# Tuning a nanobody against NAD(+) synthetase

The target is NH(3)-dependent NAD(+) synthetase (nadE) from Coprothermobacter proteolyticus.

Target sequence: MNTAMEETQRIEQFLRKALVSERKHGYLIGVSGGLDSAVVLKLLVQAVGKENVLGLILPDRDTEKKSTTLARSLLEQEKVPYKVISMTPLLRHLGVYKDMPLFLLPTRGLKESIVRRFYNDYTKKLNKPVFFAQWEEPPTQLPYFYEGIAYYRIKHRVRMATLYYYAEKNDYLLVGCTNLSERLIGFYVKYGDDVCDVAPIAHLYKTEVRQLSEYLSVPEDIRNRPPSPDLIPGITDEYSLGINYETLDQILAGLEEGKTAEDLKQLFPADIVELVINQVKFTQKLEGKPYMLKRA

Starting nanobody, numbered sequentially along the chain: DVQLVESGGGLVQPGGSLRLSCAASGRIFSEYAVGWFRQAPGKEREFIGAISYSGDSTYYAVSEKGRFTISRDNSKNTLYLQMNSLRPEDTAVYYCAAEPGWYDLEDSSEYDYWGQGTLVTVSS

All structures and binding effects here are computed predictions, not laboratory measurements.

## Candidate 1

Do the binder mutations I28T and E106T bring a gain, a loss or no change in predicted binding? A large loss. Neither I28 in CDR1 nor E106 in CDR3 has a steady partner on the target, yet the mutant cannot be placed reliably, so contacts offer no explanation. The starting design remains the current lead.

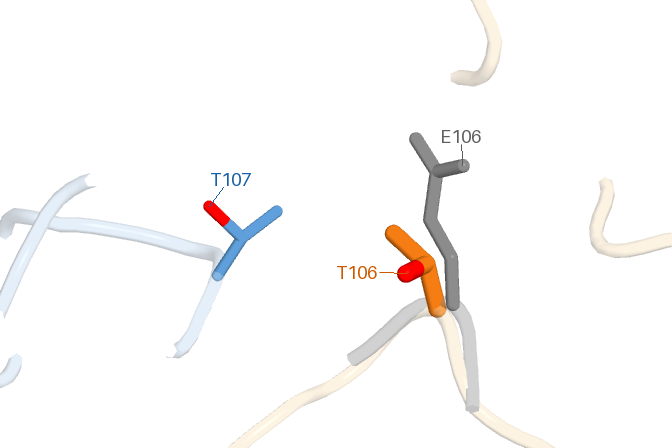
E106T near target T107, with the old binder laid onto the new pose (old side chain gray, new orange, target residues blue). In every panel, a dashed line is a polar contact in that particular model; some don't hold up in repeat predictions, and the text doesn't count them.

## Candidate 2

Is predicted binding enhanced by I28T with S57E? No, it is greatly diminished, and no dependable pose emerges. S57 in CDR2 only grazes target K79. A glutamate might seem a natural partner for that lysine, but nearby opposite charges do not guarantee a salt bridge.

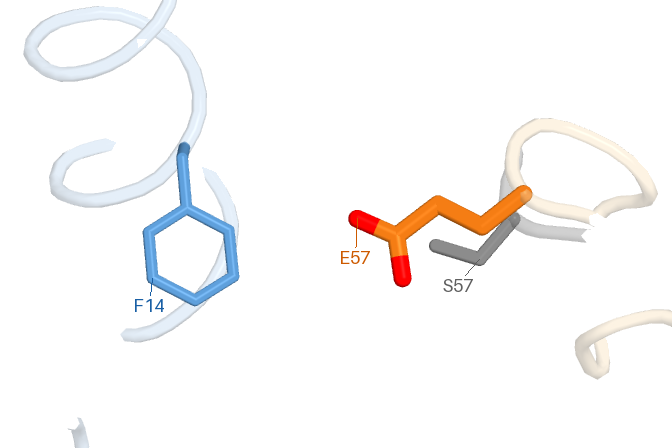
S57E near target F14, with the old binder overlaid on the new pose.

## Candidate 3

Is I28T with Y53H expected to bind better than the current lead, worse, or the same? About the same, so the lead stands. In CDR2, Y53 rests against the target's helical R72 and E76 and hydrogen-bonds to the backbone of S73. Histidine keeps that packing and bonds to E76 instead, suggesting that a smaller polar ring can serve. T28 just brushes target K65.

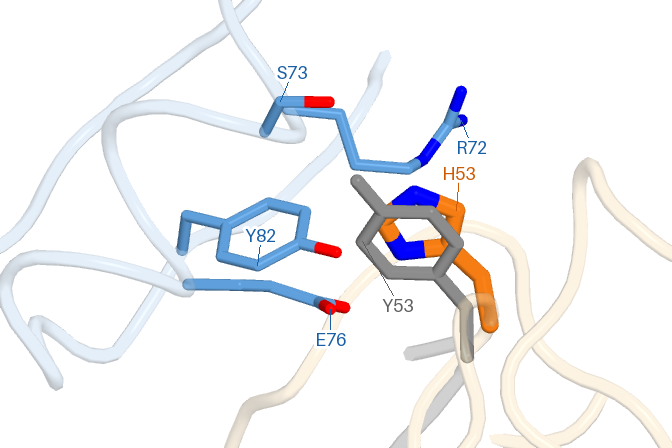
Y53H with target R72, S73, E76 and Y82.

## Candidate 4

Are I28T, D107T and S108P together modelled as affinity-enhancing, affinity-reducing or affinity-neutral? Affinity-enhancing, and all three enter the current lead. None of these positions steadily touches the target before or after. Proline may stiffen CDR3 in a useful shape, but no single mutation can be credited.

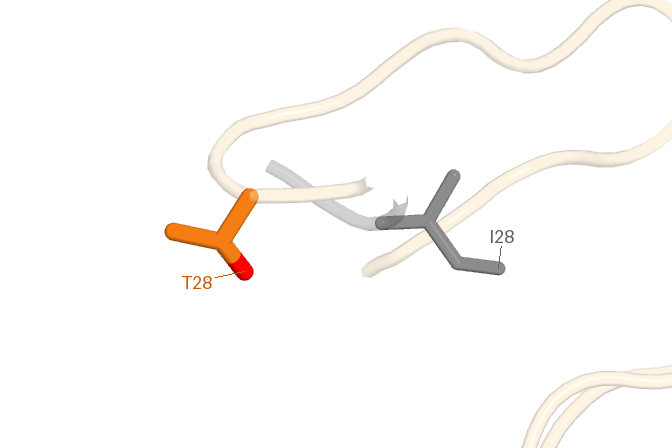
I28T, with the old binder overlaid on the new pose and no target residue close enough to draw.

## Candidate 5

Would you label Y103I, T107D and P108S a gain, a loss or neutral for predicted binding? A large loss, leaving the binder's placement uncertain. Y103 in CDR3 lies against target L54 and K83 and hydrogen-bonds to N170. Isoleucine has neither ring nor hydroxyl, which plausibly matters, although the reversions at 107 and 108 may share the blame.

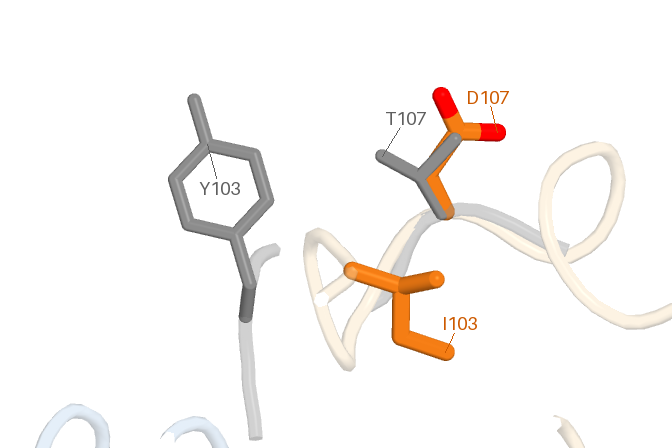
Y103I and T107D, with the old binder overlaid on the new pose and no target residue in range.

## Candidate 6

Do Y53W, G101M and E110A enhance modelled binding? No, it falls sharply, with no trustworthy pose. Tryptophan may crowd the helix where Y53 sits, methionine adds bulk where G101 skims target Y82 and V84, and alanine cannot make E110's salt bridge to target K83. Any of these could be responsible.

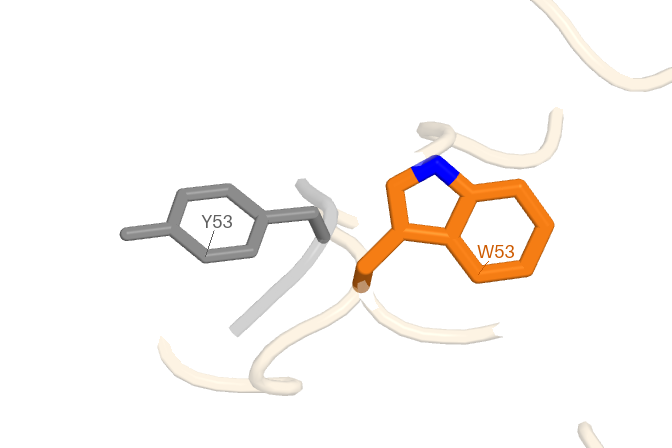
Y53W, with the old binder overlaid on the new pose and no target residue nearby.

## Candidate 7

With S57R, T107D and P108S, is predicted binding better, worse or the same? Far worse, and the complex cannot be modelled with confidence. S57 lightly touches target E76 and K79. Long side chains of either charge have now fared badly here, so a small residue may be preferred, though neither mutation is tested alone.

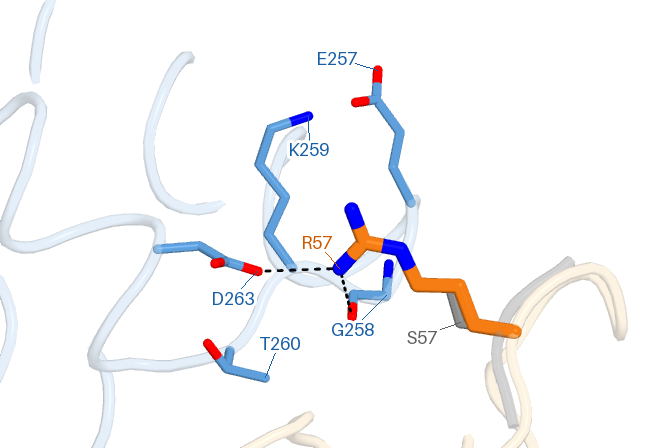
S57R with target E257, G258, K259, T260 and D263, the old binder overlaid on the new pose.

## Candidate 8

Should Y53F, T107D and P108S be classed as raising, reducing or preserving computed affinity? Reducing it slightly. Phenylalanine lies against target R72, S73 and E76 but lacks the hydroxyl to bond with the S73 backbone. Either that or the reversions could explain the dip. Its small size suggests that the same reversions alone do not explain candidates 5 and 7.

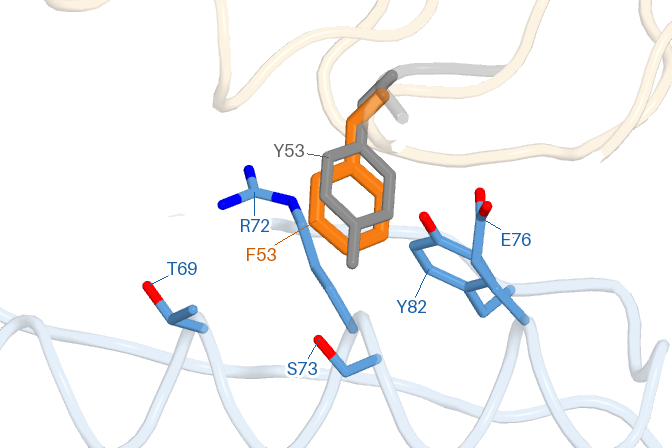
Y53F with target T69, R72, S73, E76 and Y82.

## Candidate 9

Is Y59W with T107D and P108S a gain, a loss or neutral for expected binding? A large loss, with no reliable placement. Y59 in CDR2 makes no lasting contact with the target, so the cause is unclear. The larger ring might disturb the binder's own loops.

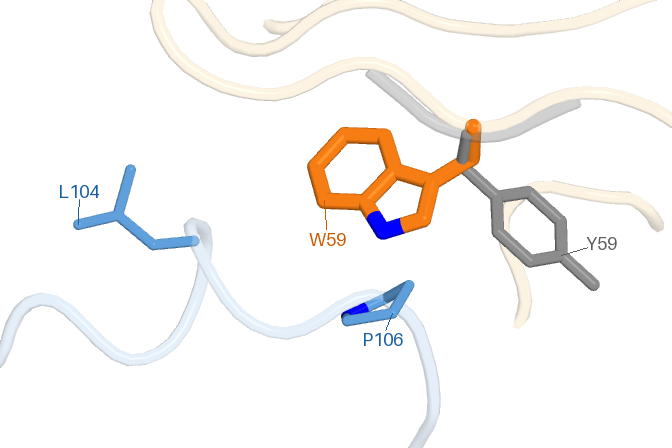
Y59W near target L104 and P106, with the old binder overlaid on the new pose.

## Candidate 10

Is computed binding enhanced by R27F and E99Q? Yes, and both join the current lead. Position 27 in CDR1 and position 99 in CDR3 each lose a charge, but neither holds a target contact before or after. The benefit is presumably indirect and cannot be divided between them.

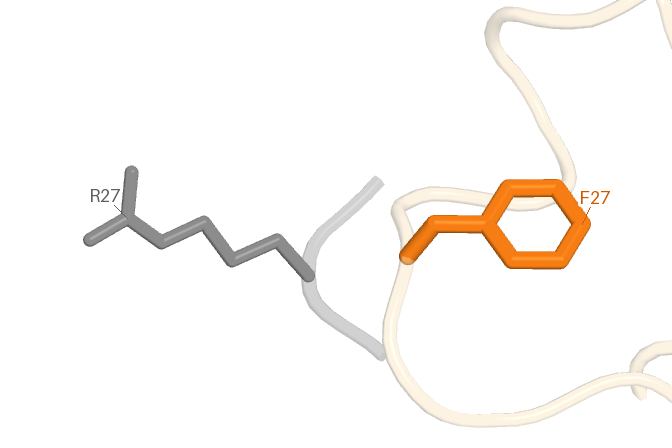
R27F, with no target residue close enough to draw.

## Candidate 11

Can you tell whether P100E, P108S and D112K make predicted binding better, worse or the same? Worse. P100 in CDR3 rests on target V84, and its backbone hydrogen-bonds to target R72. Glutamate here keeps only the V84 packing, while positions 108 and 112 still lack steady contacts.

Elsewhere, binder S54 and Y103 lose their hydrogen bonds to target E76 and N170, respectively. These losses may outweigh Y53's new packing against target S73 and the relief of a like-charge encounter between binder D56 and target E76.

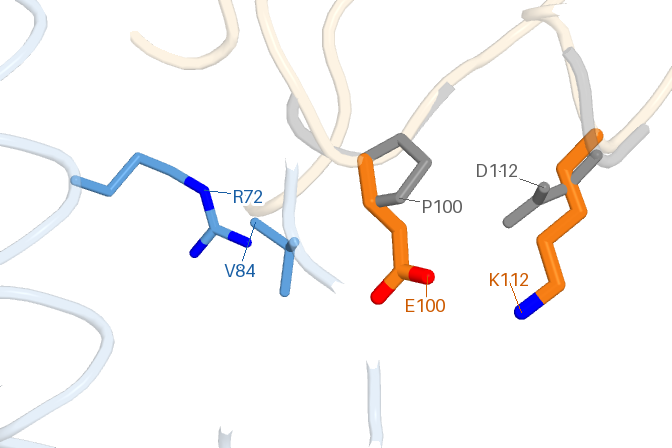
P100E and D112K with target R72 and V84.

## Candidate 12

In the model, is P100E with Y111F affinity-enhancing, affinity-reducing or affinity-neutral? Roughly neutral, so neither is kept. This time E100 forms a salt bridge with target R72 and a backbone-to-backbone hydrogen bond with V84, retaining the packing there. Position 111 has no steady partner either way.

Binder E31 trades its backbone bond to R72 for packing, S54 loses its bond to E76, and D56 moves clear of E76's like charge. Gains and losses may cancel.

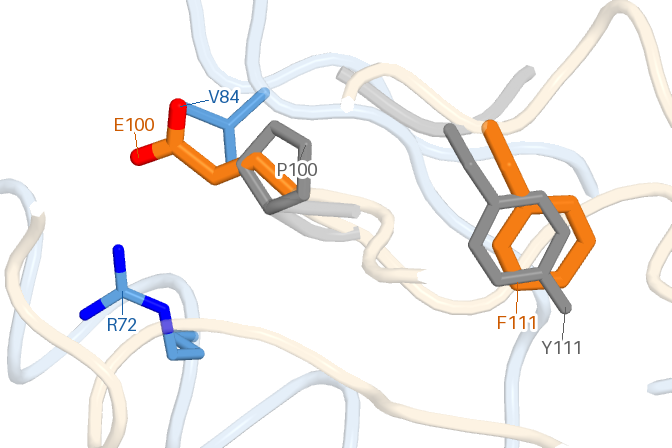
P100E and Y111F with target R72 and V84.

## Candidate 13

Do D56E, P100E and D112R amount to a gain, a loss or no change in predicted binding? A gain, and all three pass into the current lead. E100 again pairs with target R72 and bonds to the V84 backbone. Now, however, binder S54 and E31 keep their hydrogen bonds, and E31 adds packing against R72.

E56, like D56, sits near the negative target E76, and position 112 still finds no steady partner. Adding contacts while preserving their neighbours may explain the gain, but P100E cannot take sole credit: it has appeared with three different outcomes.

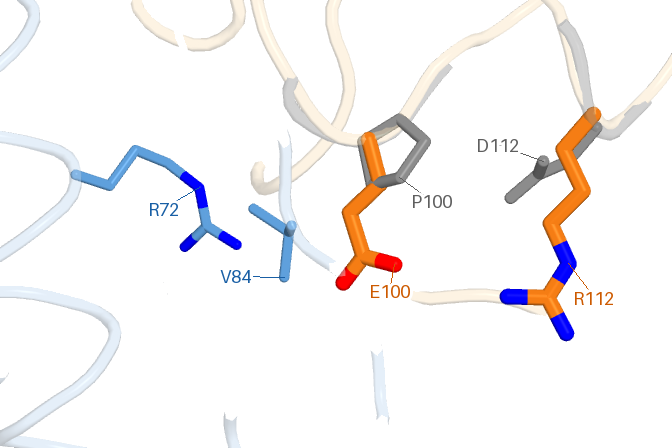
P100E and D112R with target R72 and V84.

## Candidate 14

Does W102F enhance predicted binding? No, it diminishes it, and tryptophan stays. Either CDR3 residue lies against target Y82 and bonds with it backbone to backbone, so the local contacts do not explain the drop. Farther away, binder E31 loses its salt bridge to target K65 and E56 leaves the vicinity of E76, suggesting that the smaller ring lets the binder shift.

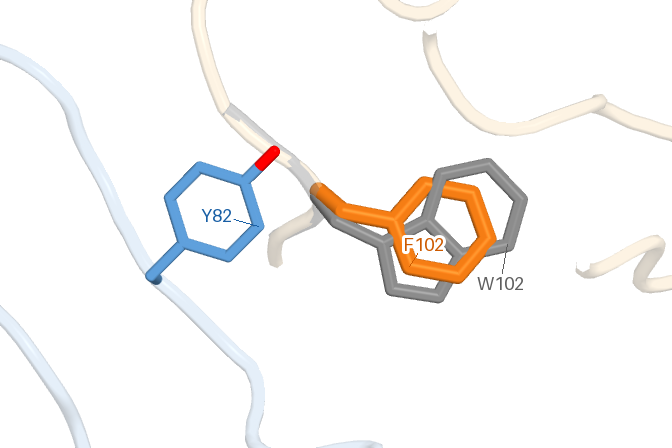
W102F with target Y82.

## What this target wants

The best design overall is candidate 13, carrying R27F, I28T, D56E, E99Q, P100E, D107T, S108P and D112R. It is predicted to bind far better than the start, with moderate confidence in its interface.

Final sequence: DVQLVESGGGLVQPGGSLRLSCAASGFTFSEYAVGWFRQAPGKEREFIGAISYSGESTYYAVSEKGRFTISRDNSKNTLYLQMNSLRPEDTAVYYCAAQEGWYDLETPSEYRYWGQGTLVTVSS

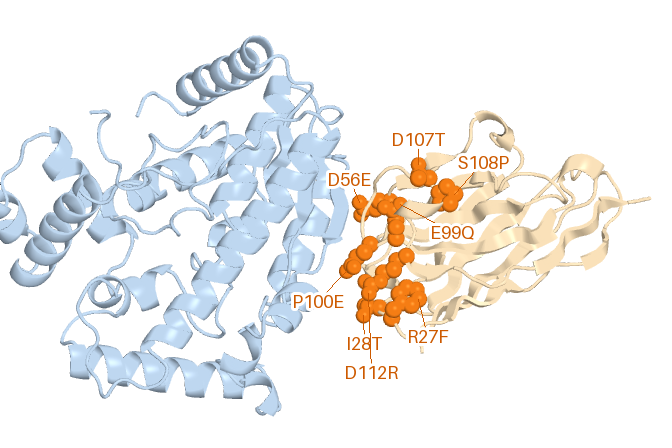
The final complex, with the target pale blue, the binder pale orange and side chains that differ from the start as orange spheres.

Along the target's helix, the predictions favor acidic binder residues at 31 and 100 to meet K65 and R72, small hydroxyl side chains at 52 and 54 to bond with E76, and a tyrosine or histidine ring at 53. Along the target's strand, they favor tryptophan at 102 against Y82, glutamate at 110 against K83, backbone pairing between 100 and V84, and tyrosine at 103 reaching L54, K83 and helical N170.

They also favor keeping the accepted mutations together, including those without direct contacts. They disfavor phenylalanine at 102 and, less certainly because other mutations came along, long charged residues at 57, tryptophan at 53 or 59, methionine at 101, isoleucine at 103, and removal of the glutamate at 106 or 110.